Interviewer: The target is an addiction module antidote protein from Campylobacterales, possibly a single domain of it: MKEEFTKFNLEDYLITDELRKEYLNQVLADGDIEEFKRALFYIAKSKGIENVAKKANLNRESFYKMFKENSKPRFESIFKVVNALDIKLVYA

The starting binder is a nanobody, numbered sequentially along its chain: QVQLQESGGGLVQPGGSLRLSCAASGDVSRINFMGWYRQSPGKQRELVATIGTSGNTFHVYSVKGRFTISRENAKNAWYLQMNSLKPEDTGVYYCHALLRRGGESWGQGTQVTVSS

Here is the predicted structure of the unmutated complex.
């Protein structure tokens, strides 16, 4: 019986850029904003949070605040992070 | 609810092959990414391979070139073709699914034993 959702299982699936892109596009199509934020955070963590935040022109504290549960970051900030991850999101 | 059932495990000699199958039932439209995990004696459960909804795959280094994950969307079925099996591949193999809008499902596991 499944009784809790664990973060380790998601990280196991977001290993290659092809899988990351596929997952993010799927979550976008589903309209699941909190899962989109969660997935972006784990992809950034796997690529190095400090490096990704720097490329997105965000300090470390601002980066973490973006991804807190129920945060409402500006779309501009999300867009900068997506670009910093080098992921091309396309409508399929 | 999504139910996963593995099959295809068994006893095989080193160098042999097995094909594991995972069949899904229930609310199958919720199934997103799928993966195979294994638990070797005395170790924690570990990832073996993953497959996305469009067929993109990842295999861990220890099985790359020997194992192949695949999916058959029309049948709601997933497979792990295991070739060139080694004693260190022995363990219980689990099918796992990530579900849309959160959640996950695990199969019951199927034993794979590679013994000379």
């Amino acid at each position: 019986m499944k009784e809790e959702f664990t973060k380790f299982n998601l990280e196991d699936y977001l290993i290659t850029d092809e899988l990351r892109k596929e997952y993010l596009n799927q979550v976008l199509a589903d309209g699941d904003i909190e899962e989109f934020k969660r997935a972006l955070f784990y992809i950034a963590k796997s690529k190095g949070i400090e490096n990704v935040a720097k490329k997105a022109n965000l300090n470390r504290e601002s980066f973490y605040k973006m991804f807190k549960e129920n945060s409402k970051p500006r779309f501009e900030s999300i867009f900068k992070v997506v670009n910093a991850l080098d992921i091309k999101l396309v409508y399929a | 609810q999504v139910q996963l059932q593995e099959s295809g495990g068994g006893l095989v000699q080193p160098g042999g092959s097995l094909r594991l199958s995972c069949a899904a039932s229930g609310d199958v439209s919720r199934i997103n990414f799928m993966g195979w995990y294994r638990q070797s004696p005395g170790k924690q459960r570990e990832l073996v391979a993953t497959i996305g909804t469009s067929g993109n795959t990842f295999h861990v280094y220890s099985v790359k070139g020997r194992f192949t994950i695949s999916r058959e969307n029309a049948k709601n079925a997933w497979y792990l073709q295991m070739n060139s099996l080694k004693p260190e591949d022995t363990g219980v193999y689990y099918c796992h699914a990530l579900l849309r809008r959160g959640g996950e499902s695990w199969g019951q596991g199927t034993q794979v034993t590679v013994s000379s």

Where is the site?

Designer: It spans helices and loops, mixing hydrophobic target residues such as Tyr13, Leu19 and Tyr23 with charged ones such as Glu22, Asp30, Glu35 and Arg38. Every structure and outcome here is computed, not measured.

Interviewer: Each round alters the incumbent, the best binder so far. Is Thr50 to Phe likely to make it stickier?

Designer: No, likely far less sticky. Thr50, in the CDR2 loop, rests against target Tyr13. With Phe, no reliable binding arrangement emerges, perhaps because the ring crowds that spot.

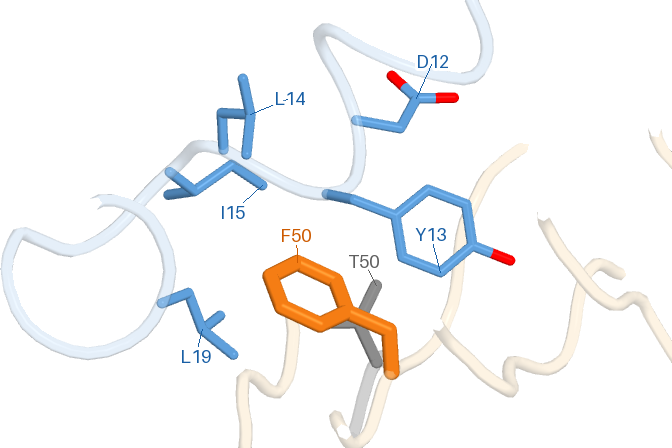
Thr50 to Phe, overlaid on the earlier pose near target Tyr13 and Leu19, with the old side chain gray, the new one orange and target residues blue. In every panel, a dashed line is a polar contact in that particular model; the text follows the consensus of the predictions, so the two can differ.

Interviewer: Does the variant with Ser29 to Phe, Asn56 to Thr and Phe58 to Tyr outperform the incumbent?

Designer: No, they are predicted to perform alike. Position 29 in CDR1 makes no lasting contact either way. In CDR2, Thr56 keeps the hydrogen bond to target Glu22 and adds packing against Glu18, while Tyr58 meets target Ile15 as Phe does. The starting design stays.

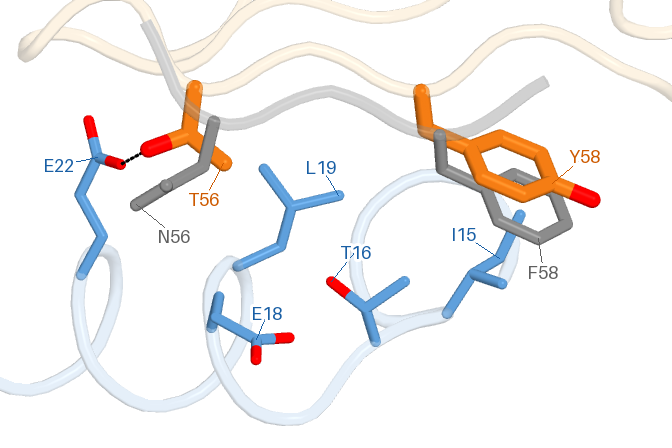
Asn56 to Thr and Phe58 to Tyr, with target Ile15, Glu18 and Glu22.

Interviewer: Label Phe33 to Leu, Gly52 to Tyr and Ala97 to His: gain, loss or neutral?

Designer: A large predicted loss. Phe33 normally nestles among target Tyr13, Leu19, Glu22 and Tyr23, while Gly52 and Ala97 only graze that surface. Enlarging them may cause crowding, but the variant's placement is too uncertain to tell.

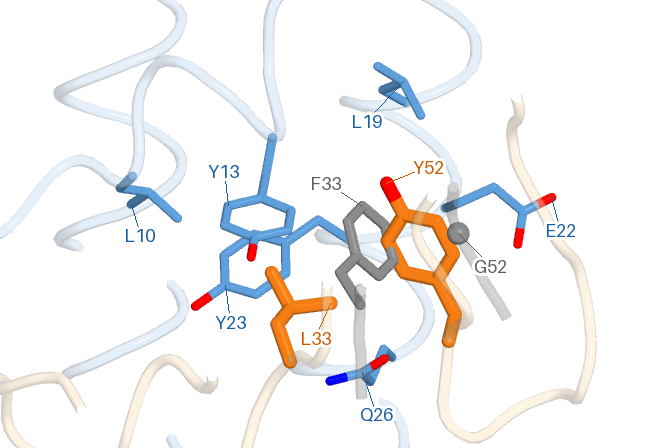
Phe33 to Leu and Gly52 to Tyr, with target Tyr13, Leu19, Glu22 and Tyr23.

Interviewer: Would Phe58 to Ile tighten or loosen the grip?

Designer: Loosen it greatly, by prediction. Phe58 lies against target Ile15, and Ile leaves no convincing complex. Both are hydrophobic, so the flat ring's shape probably matters.

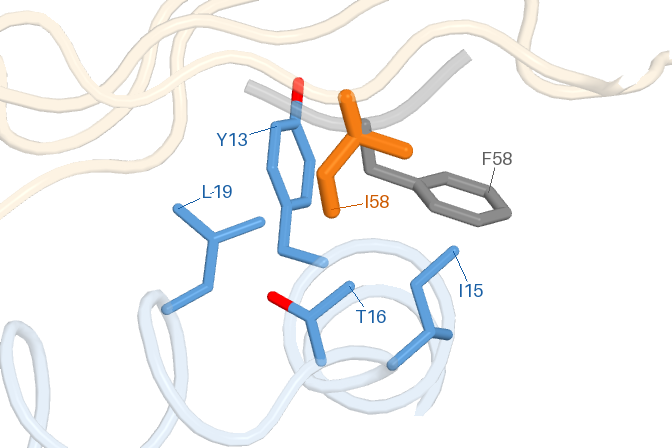
Phe58 to Ile, with target Ile15, Thr16 and Leu19.

Interviewer: Are Asn32 to Arg, Ser54 to Glu and Glu104 to Asp likely to make the binder stickier?

Designer: Yes, likely stickier, and this becomes the incumbent. Where Asn32 hardly reaches the target, the long, positive Arg lies along Tyr23 and Val27 and forms salt bridges with Asp30 and Glu35. Asp104 in CDR3 meets target Phe8, while Glu54 puts a like charge beside target Glu22. Arg32 looks the likeliest contributor, but is not tested alone.

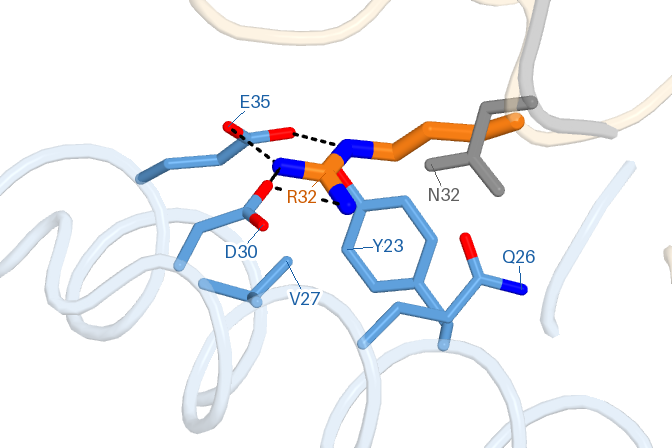
Asn32 to Arg, with target Tyr23, Val27, Asp30 and Glu35.

Interviewer: Does combining Arg32 to Tyr, Asn56 to Arg and Gly102 to Ala outperform that incumbent?

Designer: No, it is predicted to underperform. Tyr32 keeps the packing and hydrogen-bonds to target Asp30, but a neutral ring cannot form the salt bridges. Arg56 drops the hydrogen bond to target Glu22, and Ala102 stays as peripheral as Gly.

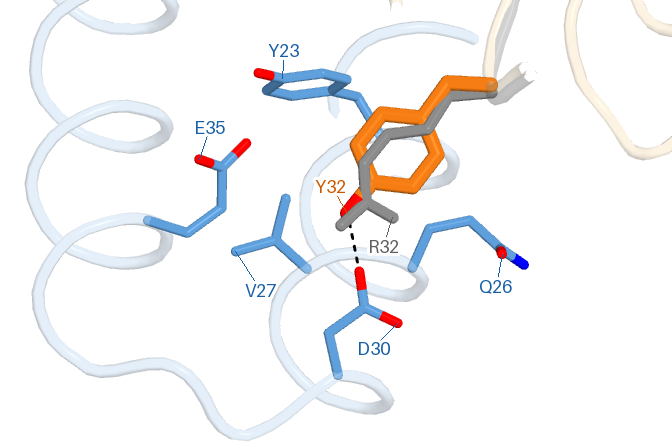
Arg32 to Tyr, with target Tyr23, Asp30 and Glu35.

Interviewer: Gain, loss or neutral for Phe33 to Tyr, Thr50 to Ser and Arg100 to Ser?

Designer: A predicted loss. Tyr33 adds hydrogen bonds to the target backbone, and Ser50 still meets target Tyr13. Ser100 gives up a salt bridge with target Asp30, though the contacts do not single out a cause.

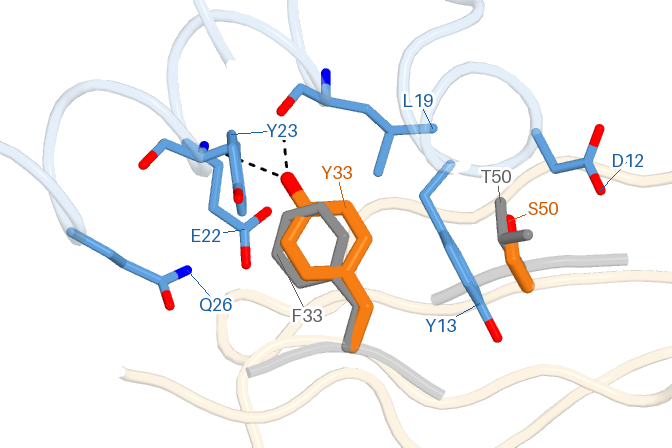
Phe33 to Tyr and Thr50 to Ser, with target Tyr13, Leu19 and Tyr23.

Interviewer: Would Thr57 to Trp, Leu98 to Val and Asp104 to Thr tighten or loosen the grip?

Designer: They are expected to loosen it sharply. The shorter Val98 no longer reaches target Tyr23, while Trp57 remains marginal and Thr104 still meets target Phe8. Binder Gly35 and Tyr37 lose their hydrogen bonds to target Tyr13 and Asp12, suggesting a disturbed central fit.

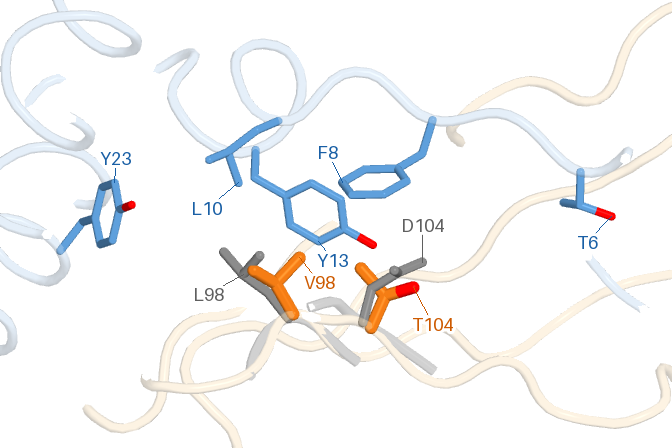
Leu98 to Val and Asp104 to Thr, with target Phe8, Leu10, Tyr13 and Tyr23.

Interviewer: Are Gly52 to Asn, Phe58 to Gly and Asp104 to Thr likely to make it stickier?

Designer: No, likely less sticky. Asn52 gains packing against target Leu19 and Thr104 keeps target Phe8, but Gly58 has no side chain to cover target Ile15 and Thr16. Binder Tyr37 also lets go of target Asp12.

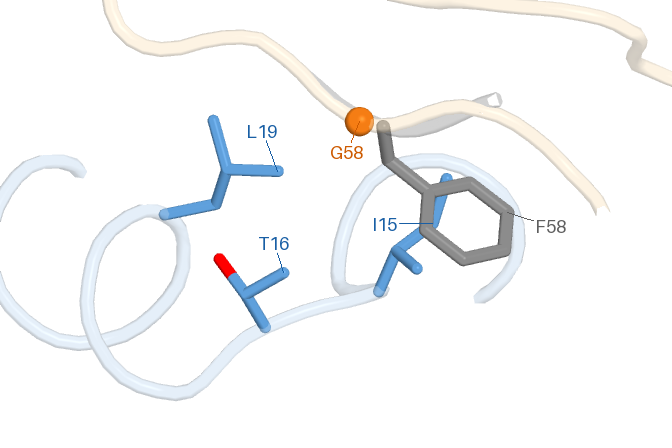
Phe58 to Gly, with target Ile15, Thr16 and Leu19.

Interviewer: Does the Thr53 to Ala variant outperform the incumbent?

Designer: No, their computed binding is alike. Removing the hydroxyl costs hydrogen bonds to target Glu22 and Gln26, but the backbone bond to Glu22 survives. Those side-chain bonds seem dispensable, perhaps because water can replace them.

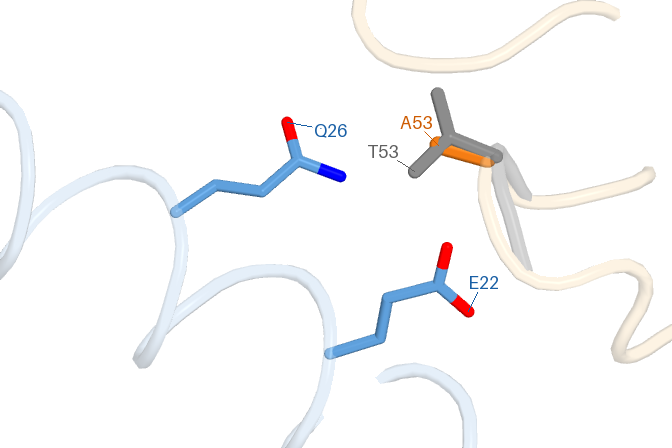
Thr53 to Ala, with target Glu22 and Gln26.

Interviewer: How would you label Met34 to Ile, Arg100 to Ser and Gly102 to Phe?

Designer: Neutral, by prediction. Ile34, like Met, only brushes target Tyr13. Phe102 gains packing against target Glu34, Glu35 and Arg38, while Ser100 forfeits the bridge to target Asp30. These effects may cancel, and the incumbent stays.

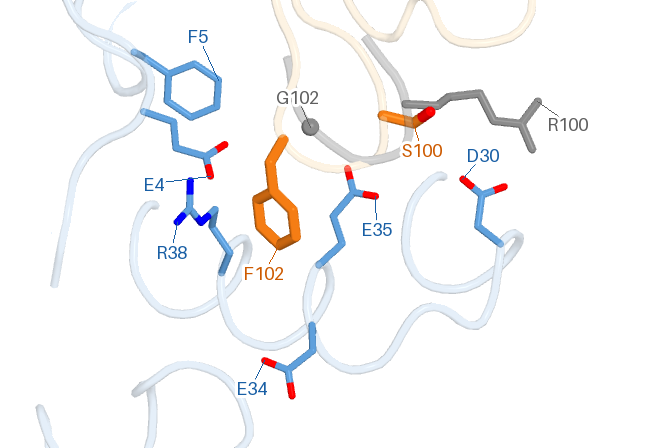
Gly102 to Phe and Arg100 to Ser, with target Asp30, Glu34, Glu35 and Arg38.

Interviewer: Would Gly102 to Glu tighten or loosen the grip?

Designer: Tighten it, the prediction says, and the substitution is carried forward. Gly offers almost no contact, whereas Glu reaches target Leu10 and Tyr42 and forms a salt bridge with Arg38. That apparently outweighs any repulsion from target Glu35 nearby.

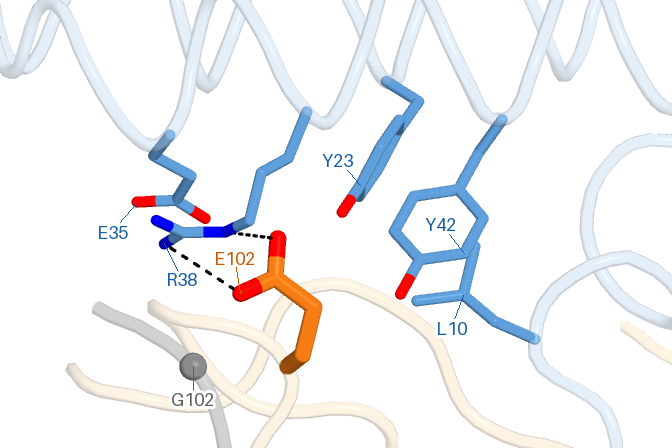
Gly102 to Glu, with target Leu10, Glu35, Arg38 and Tyr42.

Interviewer: Are Arg32 to Leu, Asn56 to Leu and Phe58 to Thr likely to make it stickier?

Designer: No, likely much less sticky. The variant cannot be placed with confidence. It lacks the charge facing target Asp30 and Glu35, the amide bonding to Glu22 and the ring covering Ile15, and any of these losses could contribute.

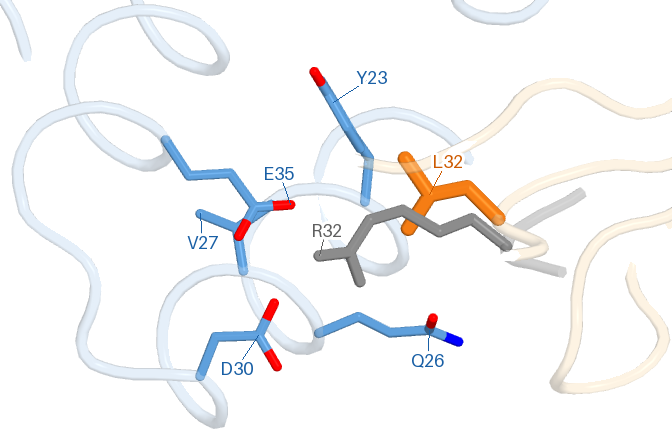
Arg32 to Leu, with target Tyr23, Asp30 and Glu35.

Interviewer: Does the variant with Phe33 to Pro, Thr53 to Ser and Asn56 to Thr outperform the incumbent?

Designer: No, it is predicted to underperform badly. Ser53 and Thr56 preserve their hydrogen bonds, but Pro33 loses target Leu19 and Glu22. Binder Arg32 also loses its bridge to target Glu35, so proline's constrained backbone may be distorting CDR1.

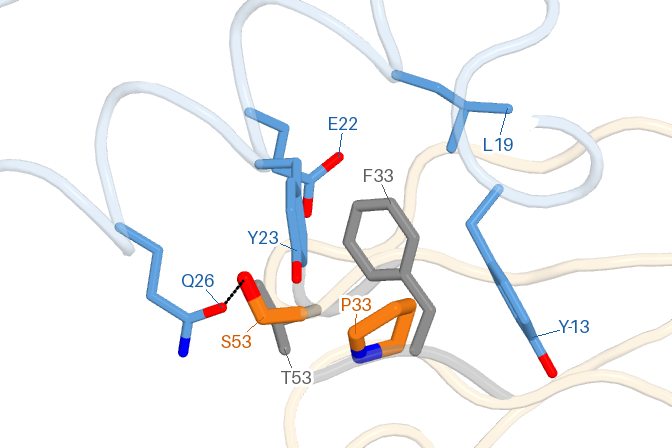
Phe33 to Pro and Thr53 to Ser, with target Leu19, Glu22 and Gln26.

Interviewer: Gain, loss or neutral for Gly52 to Arg, Glu54 to Val and Arg100 to Lys?

Designer: A large computed loss. Arg52 gains a salt bridge with target Glu22, but Val54 loses the backbone bond to that residue, and Lys100 scarcely reaches target Asp30. The binder shifts, taking Phe33 off target Tyr13 and Leu19. An attractive charge pair seems poor compensation for that packing.

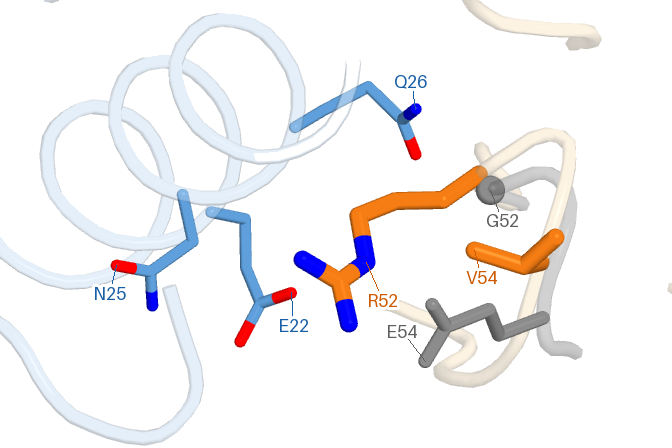
Gly52 to Arg and Glu54 to Val near target Glu22 and Gln26, with the old binder overlaid on the new pose.

Interviewer: Would Phe58 to Tyr alone tighten or loosen the grip?

Designer: Neither, likely. Both rings cover target Ile15 and Thr16, and the hydroxyl adds no hydrogen bond to the target. The incumbent is unchanged.

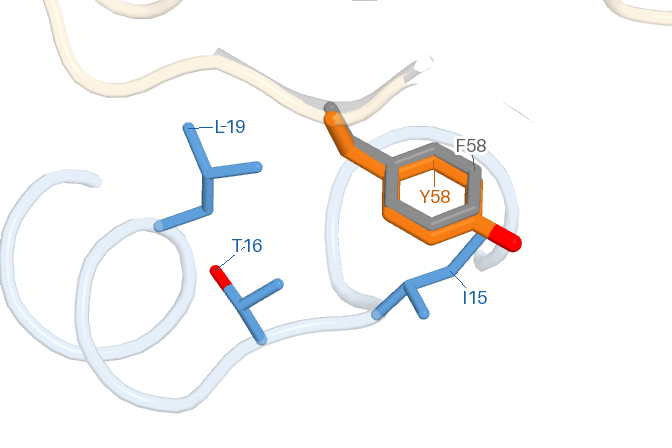
Phe58 to Tyr, with target Ile15 and Thr16.

Interviewer: Are Phe33 to Leu, Asn56 to Gly and Leu98 to Ile likely to make it stickier?

Designer: No, likely unchanged, so they are not kept. Leu33 retains target Tyr13 and Tyr23, Ile98 retains Leu10 and Tyr13, and Gly56 bonds to target Glu22 through its backbone. Each covers less of the target, but new hydrogen bonds, including binder Tyr37 to target Asn9, may compensate.

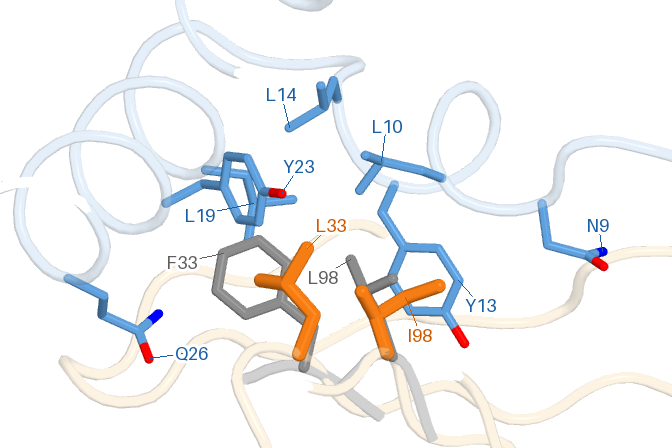
Phe33 to Leu and Leu98 to Ile, with target Asn9, Leu10, Tyr13 and Tyr23.

Interviewer: Does combining Met34 to Ile, Asn56 to Thr and Phe58 to Tyr outperform the incumbent?

Designer: Yes, it is predicted to outperform, and it takes over. Thr56 adds a backbone hydrogen bond to target Glu22, and binder Tyr58 and Thr50 now reach target Leu19. Ile34 still makes little contact. Each substitution also appears in a neutral round, so the benefit may depend on the combination and its surroundings.

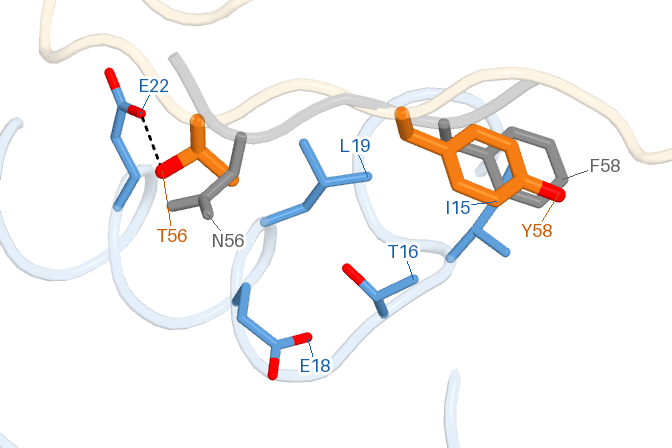
Asn56 to Thr and Phe58 to Tyr, with target Ile15, Leu19 and Glu22.

Interviewer: How would you label Thr50 to Trp, Thr56 to Ile and Glu102 to Val?

Designer: A large predicted loss. Ile56 loses the hydrogen bonds to target Glu22, and Val102 touches target Arg38 without a salt bridge. Trp50 keeps its packing partners, but its bulk may explain why binder Tyr37 and Leu47 lose contacts with target Asp12.

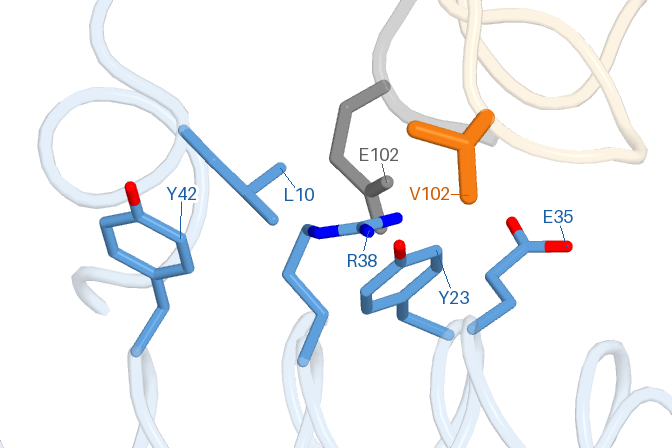
Glu102 to Val, with target Leu10, Arg38 and Tyr42.

Interviewer: Which design is best overall?

Designer: The one carrying Arg32, Ile34, Glu54, Thr56, Tyr58, Glu102 and Asp104. Its interface is confidently modelled, and it is predicted to bind far better than the start: QVQLQESGGGLVQPGGSLRLSCAASGDVSRIRFIGWYRQSPGKQRELVATIGTEGTTYHVYSVKGRFTISRENAKNAWYLQMNSLKPEDTGVYYCHALLRREGDSWGQGTQVTVSS

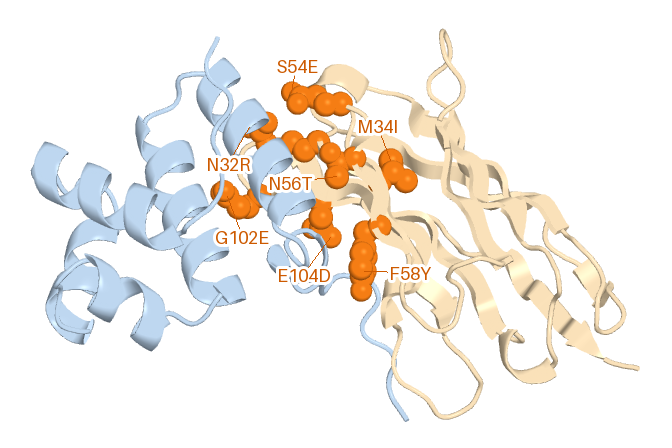
The final complex, with the target pale blue, the binder pale orange and side chains that differ from the start as orange spheres.

Interviewer: What does this target want from a binder?

Designer: The predictions favor a hydrophobic center, with binder Phe33 and Leu98 around target Tyr13, although Leu33 and Ile98 are tolerated in one combination. Around it they favor complementary charges: Arg32 facing target Asp30 and Glu35, and Glu102 facing target Arg38, the only gain traced to a single substitution. In CDR2 they favor an aromatic ring at 58 over target Ile15, and a small residue at 56 that hydrogen-bonds to target Glu22, while the hydroxyl at 53 is optional.

They argue against Phe at 50 and Ile at 58 directly. On the weaker evidence of combined substitutions, they also discourage Trp at 50, bulky residues at 52, Pro at 33, Val at 98 and removing the charge at 32.